The target was ribosomal protein L11 methyltransferase from Thermaceae.

Target sequence: MWVYRLKGTLEALDPILPGLFDGGARGLWEREGEVWAFFPAPVDLPYEGVWEEVGDEDWLEAWRRDLKPALAPPFVVLAPWHTWEGAEIPLVIEPGMAFGTGHHETTRLALKALARHLRPGDKVLDLGTGSGVLAIAAEKLGGKALGVDIDPMVLPQAEANAKRNGVRPRFLEGSLEAALPFGPFDLLVANLYAELHAALAPRYREALVPGGRALLTGILKDRAPLVREAMAGAGFRPLEEAAEGEWVLLAYGR

Starting binder: SKRRFRLALKVDGEEVVSELFLNDGDPTDAEVEEHVAILLPFIDPSGDLEAHVYDEDGRLVRPLAR

This is the structural model for those sequences.
């Protein structure tokens, strides 16, 4: 990897930014009166930048290897190389992204809420399943989980993670609409941004049995009023709220 | 077509990087991971590391809140 360092701000250099991207720049970072442009290799450019080589070390892999087990009682999220001597229920997840490995506050909030609300035999929808961690946790609690995600690239990873945990939730490419034919569900868990929860609130009601529950997270504290208003408008009854850092989980009953 | 995105890389909730990049549609987790790998040598990651991606309207598009 190489850095091309240009004096100036992104604003001052705006006329040349297309040329940097056309030349193969992967991204631009403004810092302290310079713009740093990242390239796989140095190229001939007609600008007055300076090239600096970055070492070939796999910094992301090194960072992943230093990850710690993530506690979300009654669960602990582990990478495949971790060992754990506590009484917590292990969830073995291959780290794909640092923020998607169970170390994120919203994943911990959702895992704890699953343990509080899921009953054995519940039919569970994990909307935006990602790594599959919530669907896997639901199966370990005795539920029957369907995980859906609009990104088909995550599904093989979710299936591999489920295999590591000795469970077989179903995974499907799609949105909430793709899940509806498999419903209605006893429990919905969704780690999505607040605006999407607000837009989906009427469809969440359609997805759930009477007396079913929705566990909603991925919501910043200052965006929570948006979700509360939409869920109330869709006829949901609030059950609980939980918070960790800047993030909240909102639980509702149909 | 390529669209403009901003990657905010955060350590313990503090934004330490703001990277501008172009992508065909919303970036995937794998594409975000590639950007994080490029940026890691230039930061002190001794804390909780998060990558948030915003589109040109400031809407959070990654993580998908998983």
């Amino acid at each position: 990897m190489w850095v091309y360092r240009l004096k100036g701000t992104l604003e001052a250099l705006d006329p040349i930014l297309p040329g940097l991207f056309d030349g193969g720049a992967r991204g631009l970072w403004e810092r302290e009166g310079e713009v740093w442009a990242f390239f796989p290799a140095p190229v001939d450019l007609p600008y007055e930048g300076v090239w600096e080589e970055v070492g070939d070390e796999d910094w992301l892999e090194a960072w992943r290897r230093d990850l710690k087990p993530a506690l979300a009682p009654p669960f602990v999220v582990l990478a495949p190389w971790h060992t754990w001597e506590g009484a917590e229920i292990p969830l073995v997840i291959e780290p794909g992204m640092a923020f998607g490995t169970g170390h994120h506050e919203t994943t911990r909030l959702a895992l704890k809420a699953l343990a509080r609300h899921l009953r054995p035999g519940d039919k569970v929808l994990d909307l935006g399943t990602g790594s599959g961690v919530l669907a896997i946790a639901a199966e370990k609690l005795g539920g029957k989980a369907l995980g859906v995600d609009i990104d088909p690239m995550v599904l093989p990873q979710a299936e591999a993670n489920a295999k590591r945990n000795g469970v077989r939730p179903r995974f499907l490419e799609g949105s909430l609409e793709a899940a509806l034919p498999f419903g209605p569900f006893d429990l919905l868990v969704a780690n999505l941004y607040a605006e999407l929860h607000a837009a989906l609130a009427p469809r969440y009601r359609e997805a759930l049995v009477p007396g079913g529950r929705a566990l909603l997270t991925g919501i910043l504290k200052d965006r929570a009023p948006l979700v509360r208003e939409a869920m109330a408008g869709a006829g949901f009854r609030p059950l609980e709220e939980a918070a960790e850092g800047e993030w909240v989980l909102l639980a509702y009953g149909r | 077509s390529k669209r403009r995105f901003r990657l905010a890389l955060k350590v313990d909730g503090e934004e330490v990087v703001s990277e501008l990049f172009l992508n065909d549609g919303d970036p995937t987790d794998a594409e975000v991971e590639e950007h994080v790998a490029i940026l890691l040598p230039f930061i002190d990651p001794s804390g909780d590391l998060e990558a948030h991606v915003y589109d040109e309207d400031g809407r959070l598009v990654r993580p998908l809140a998983r």

All structures and binding outcomes described here were computed, not measured.

## Step 1: Val32Leu

Predicted engagement of the target by the Val32Leu variant waned sharply. Val32, in the binder's helix, had no steady contact with the target, yet with leucine there the binder could not be placed reliably. The contacts did not explain the loss, and the starting design stayed.

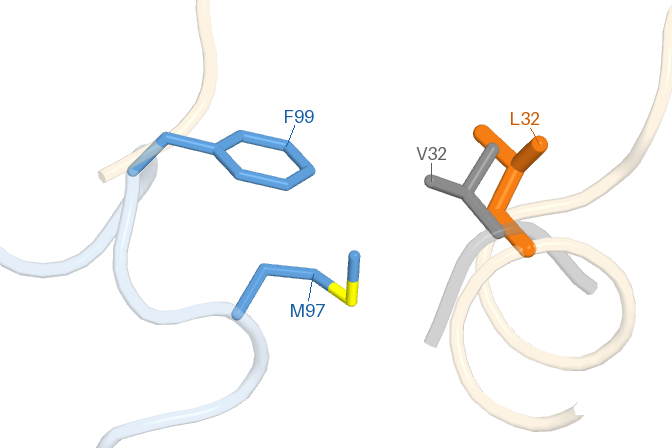
Val32Leu overlaid on the earlier pose near target Met97 and Phe99, with the old side chain gray, the new one orange and target residues blue. In every panel, a dashed line is a polar contact in that particular model; the text follows the consensus of the predictions, so the two can differ.

## Step 2: Leu60Gln + Arg62Phe

Adding Leu60Gln + Arg62Phe made predicted binding tighter. In the binder's fourth strand, position 62 traded a salt bridge with target Asp151 for packing against Met97 and Ala98, nonpolar partners that suit an aromatic ring. Loop position 60 lost a glancing contact with target Tyr193. The binder also shifted, bringing its Val36 against target Met97. Neither edit could be credited alone, and both were carried forward.

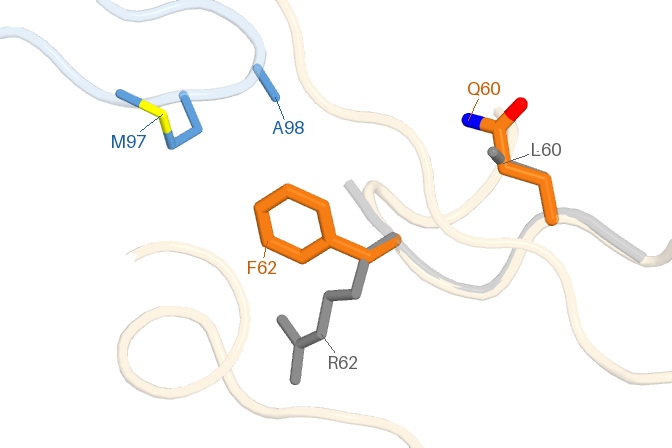
Leu60Gln + Arg62Phe with target Met97 and Ala98, the old binder overlaid on the new pose.

## Step 3: Phe42Arg

With Phe42Arg introduced, the binder's computed affinity fell steeply. Phe42, on the helix, had nestled among target Val3, Trp29, Trp36, Phe38 and Val54. The arginine variant had no dependable bound structure, probably because a charge is costly to bury in such a greasy pocket. Phenylalanine stayed.

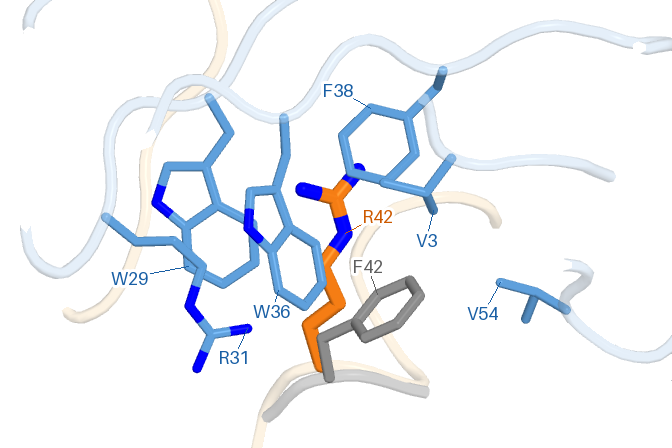
Phe42Arg on the earlier pose, among target Trp29, Trp36, Phe38 and Val54.

## Step 4: Asp29Ser + Pro63Phe

Variant Asp29Ser + Pro63Phe was predicted to be a badly compromised binder. Asp29, in the binder's helix, had only grazed target Gln157, while Pro63, in its fourth strand, had rested on target Ala98 and Phe99. No convincing complex emerged to show what either replacement did, and the pair was dropped.

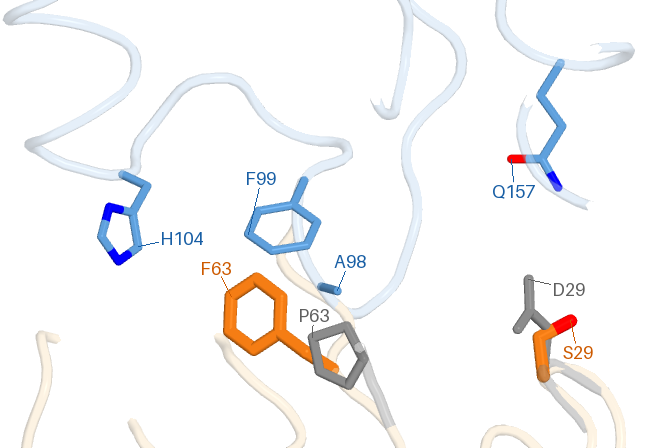
Asp29Ser + Pro63Phe on the earlier pose, with target Ala98, Phe99, His104 and Gln157.

## Step 5: Glu19Tyr + Pro63Phe

With Glu19Tyr + Pro63Phe, the modelled grip was about the same as that of the best design so far. In the binder's second strand, Tyr19 kept glutamate's contact with target Gly27, hydrogen-bonded to its backbone and reached target Phe38. Binder position 63 left target Ala98 and Phe99 for Tyr193, Gly218 and Trp247.

The accompanying shift cost the helix contacts with target Leu60 and Met97. It also gave binder Asp29 a backbone hydrogen bond to target Asp151, but put its negative charge near both that residue and Asp149. Gains and losses may have cancelled, and the pair was not adopted.

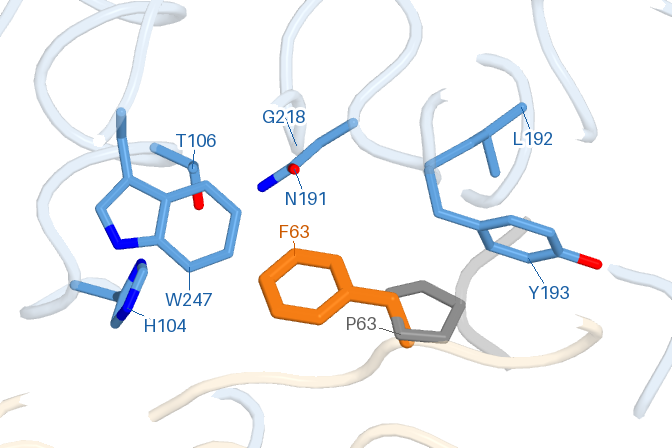
Pro63Phe near target Tyr193, Gly218 and Trp247, the old binder overlaid on the new pose.

## Step 6: Leu20Phe + Glu33Asp + Glu34Asp

Computed engagement by the Leu20Phe + Glu33Asp + Glu34Asp variant dropped drastically. Binder Leu20 had packed against target Phe21 and Leu28 and paired with the Leu28 backbone. On the helix, Glu33 had touched target Leu60, and Glu34 had formed a salt bridge with target Arg26. The variant could not be positioned with confidence and was discarded. A bulkier ring or the shorter reach of aspartate could have been responsible.

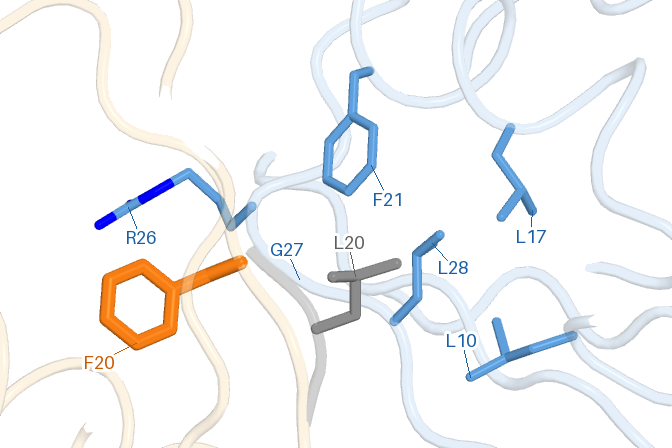
Leu20Phe on the earlier pose, beside target Phe21 and Leu28.

## Step 7: Glu19Met

Adding Glu19Met left predicted binding essentially no different. Where glutamate had touched only target Gly27, the flexible, nonpolar methionine also reached Leu28 and Phe38. Other contacts were reshuffled: binder Leu39 moved from target Phe38 to Trp29, and binder Phe42 lost target Val3. Extra local packing brought no net benefit, so the edit was not kept.

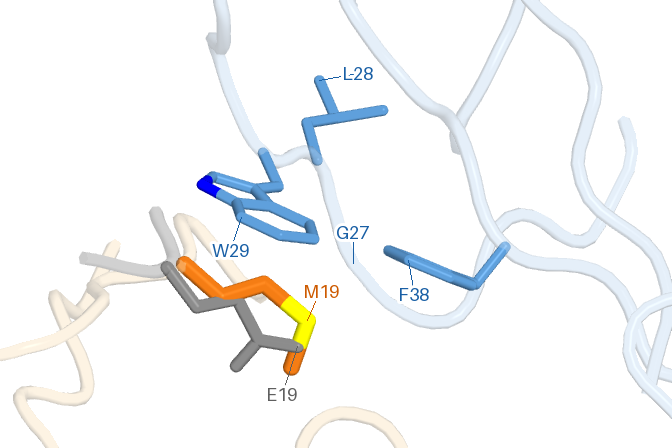
Glu19Met beside target Gly27, Leu28, Trp29 and Phe38.

## Step 8: Arg4Val + Glu34Arg + Phe42Leu

With Arg4Val + Glu34Arg + Phe42Leu introduced, expected affinity plunged. Binder Arg4, in the first strand, and Glu34 had formed salt bridges with target Asp14 and Arg26, respectively. The edits removed one charge, reversed the other and took the binder's Phe42 ring out of its pocket. Any of these might explain why no trustworthy pose remained, and all were dropped.

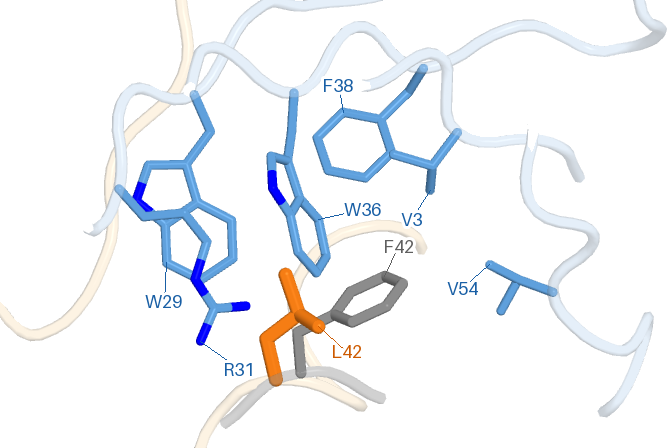
Phe42Leu on the earlier pose, among target Trp29, Trp36, Phe38 and Val54.

## Step 9: Val17Pro

Variant Val17Pro was modelled as a far poorer binder. Val17, in the second strand, had leaned on target Trp29, and its replacement left the binding mode uncertain. Proline lacks a backbone amide hydrogen and fits strands poorly, so it may have distorted the stretch that pairs with the target. Valine stayed.

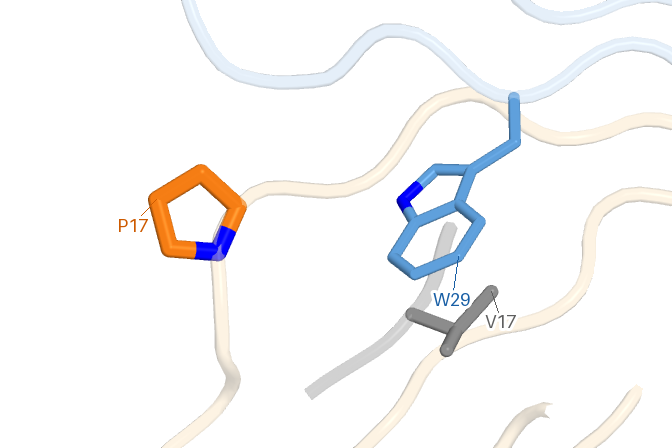
Val17Pro on the earlier pose, next to target Trp29.

## Step 10: Phe42His

With Phe42His, the binder was predicted to grip about as well as the best design so far. Histidine lost target Val3 but kept Trp29, Trp36, Phe38 and Val54. Set beside the arginine result, this suggested that the pocket accepted a flat, largely uncharged ring, even a polar one. The edit was not carried forward.

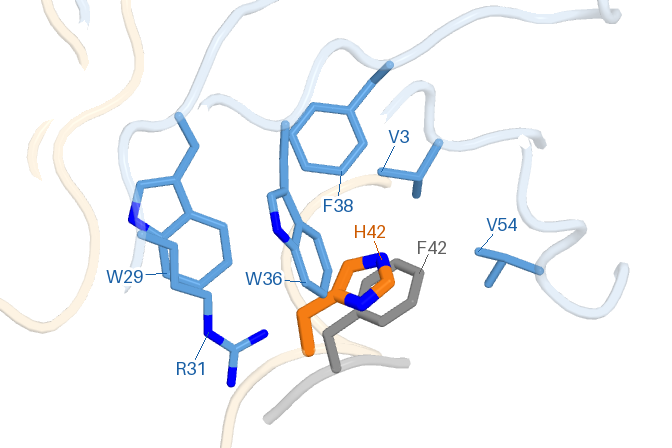
Phe42His among target Val3, Trp29, Trp36, Phe38 and Val54.

## Step 11: Glu33Arg + Leu39Ile + Ala51Ser

Predicted engagement by the Glu33Arg + Leu39Ile + Ala51Ser variant weakened greatly. The binder's helix had set Glu33 against target Leu60 and Leu39 against target Phe38, while Ala51, in its third strand, had shared a backbone hydrogen bond with target Met97. Without a credible new pose, the charge reversal, altered branching and added hydroxyl all remained suspects. None was kept.

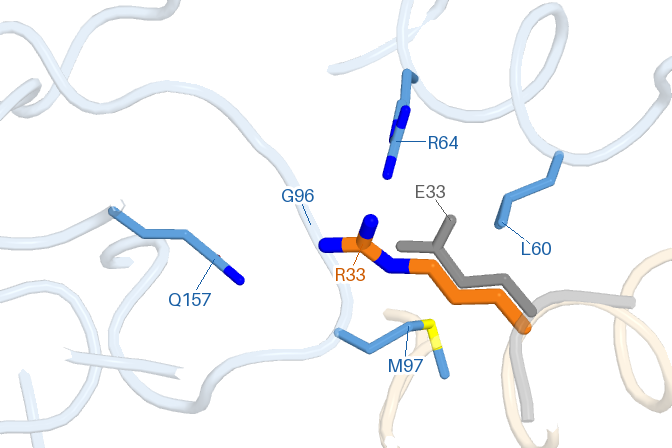
Glu33Arg with target Leu60, Arg64 and Met97.

## Step 12: Val36Ala + Pro45Thr

Adding Val36Ala + Pro45Thr made computed binding much weaker. Val36, on the binder's helix, had packed against target Met97, and Pro45, in the following loop, against target Trp63. The variant had no well-defined placement and was rejected. Less nonpolar surface or a looser loop could have been the cause.

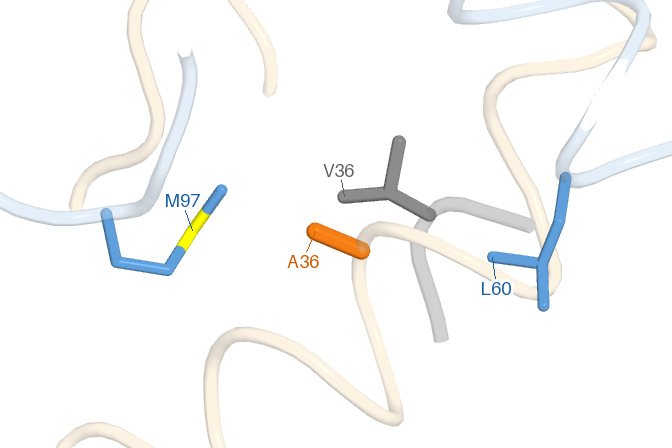
Val36Ala near target Leu60 and Met97.

## Step 13: Glu19Tyr + Ala30Ser + Pro63Phe

With Glu19Tyr + Ala30Ser + Pro63Phe introduced, predicted affinity rose. The binder shifted, with Tyr19 adding hydrogen bonds to the target backbone at Arg26 and Gly27 and packing against Phe38. Binder Phe63 again reached target Tyr193, Gly218 and Trp247. Early in the helix, where Ala30 had made no lasting contact, Ser30 hydrogen-bonded to target Asp151 through both backbone and side chain and touched Met153.

Only Ala30Ser separated this variant from step 5, so serine appeared to tip the balance, at least alongside the two aromatic edits. All three entered the best design so far.

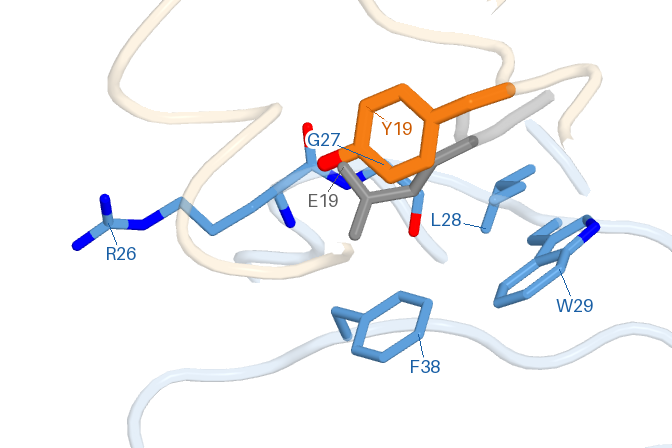
Glu19Tyr beside target Arg26, Gly27 and Phe38.

## Step 14: Asp29Ser

Variant Asp29Ser behaved as an improved binder in the predictions. Binder Asp29 had sat close to the like charges of target Asp149 and Asp151. Serine gave up packing against target Asp151 and Val154, but kept the backbone hydrogen bond to Asp151 and added one from its hydroxyl. Replacing repulsion with a hydrogen bond probably drove the gain, and the edit was kept.

The same edit had fared badly with Pro63Phe in step 4, before Tyr19 and Ser30 were present, so its value seemed to depend on context.

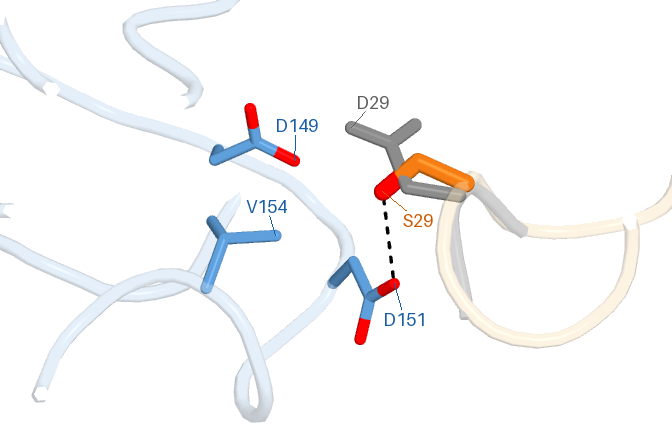
Asp29Ser with target Asp149, Asp151 and Val154.

## Step 15: Thr28His + His35Ser + Arg66Phe

With Thr28His + His35Ser + Arg66Phe, the modelled grip was worse. Binder loop position 28 added target Ile150 to its Asp151 contact, and helix position 35 lost a faint touch on target Arg26. At the binder's end, Arg66 had hydrogen-bonded with target Ala98, Thr101 and Gly102, whereas Phe66 only packed against Trp63 and Met97. Binder Val36, Leu49 and Ala51 also lost target Phe99. These losses plausibly outweighed the gains, though no edit was isolated, and the set was dropped.

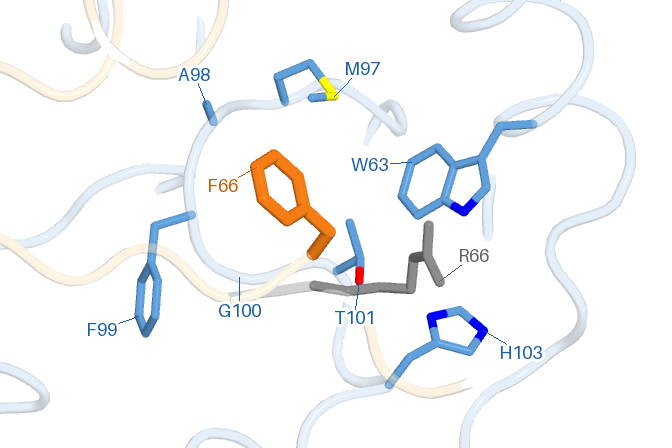
Arg66Phe near target Trp63, Met97, Ala98 and Thr101.

## Step 16: Ser30Arg

Computed engagement by the Ser30Arg variant waned severely. Arginine preserved the backbone hydrogen bond to target Asp151 and the packing against Met153, but lost serine's side-chain hydrogen bond and formed no salt bridge in return. A small, well-placed hydroxyl apparently suited this site better than a long side chain of opposite charge. Serine stayed.

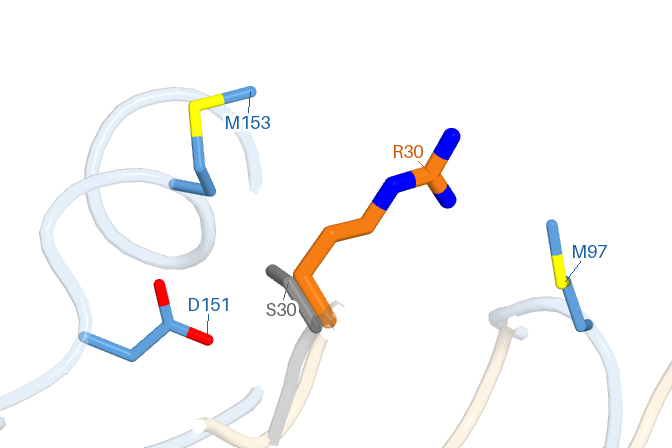
Ser30Arg with target Met97, Asp151 and Met153.

## What this target wants

The best design overall came from step 14 and carried Glu19Tyr + Asp29Ser + Ala30Ser + Leu60Gln + Arg62Phe + Pro63Phe. It was predicted to bind far better than the start, with a confidently modelled interface.

Final binder: SKRRFRLALKVDGEEVVSYLFLNDGDPTSSEVEEHVAILLPFIDPSGDLEAHVYDEDGRQVFFLAR

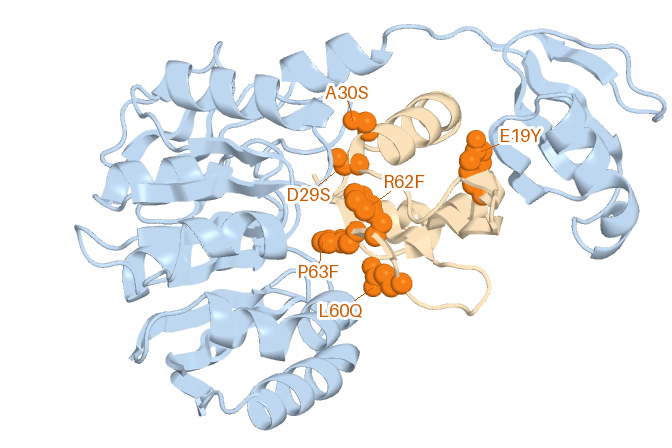
The final complex, with the target pale blue, the binder pale orange and side chains that differ from the start as orange spheres.

The predictions favored small, neutral hydrogen-bond donors at binder positions 29 and 30, facing target Asp151. In the final pose, serine beat aspartate at 29 and arginine at 30.

On the target's nonpolar surface around Phe21, Trp29, Trp36 and Phe38, they favored an aromatic ring at binder position 42, either phenylalanine or histidine, beside an intact strand carrying Val17 and Leu20. Position 19 was more permissive, accepting glutamate, methionine or tyrosine.

The best model also set binder Phe63 against target Tyr193 and Trp247, gathered nonpolar side chains around target Phe99 and used binder Arg66 to hydrogen-bond along that same loop. Binder Arg4 and Glu34 formed salt bridges with target Asp14 and Arg26. These features were only changed in combination, so their individual worth was less certain.

The predictions argued against arginine at binder positions 30 and 42, proline at 17 and, for reasons the contacts did not reveal, leucine at 32.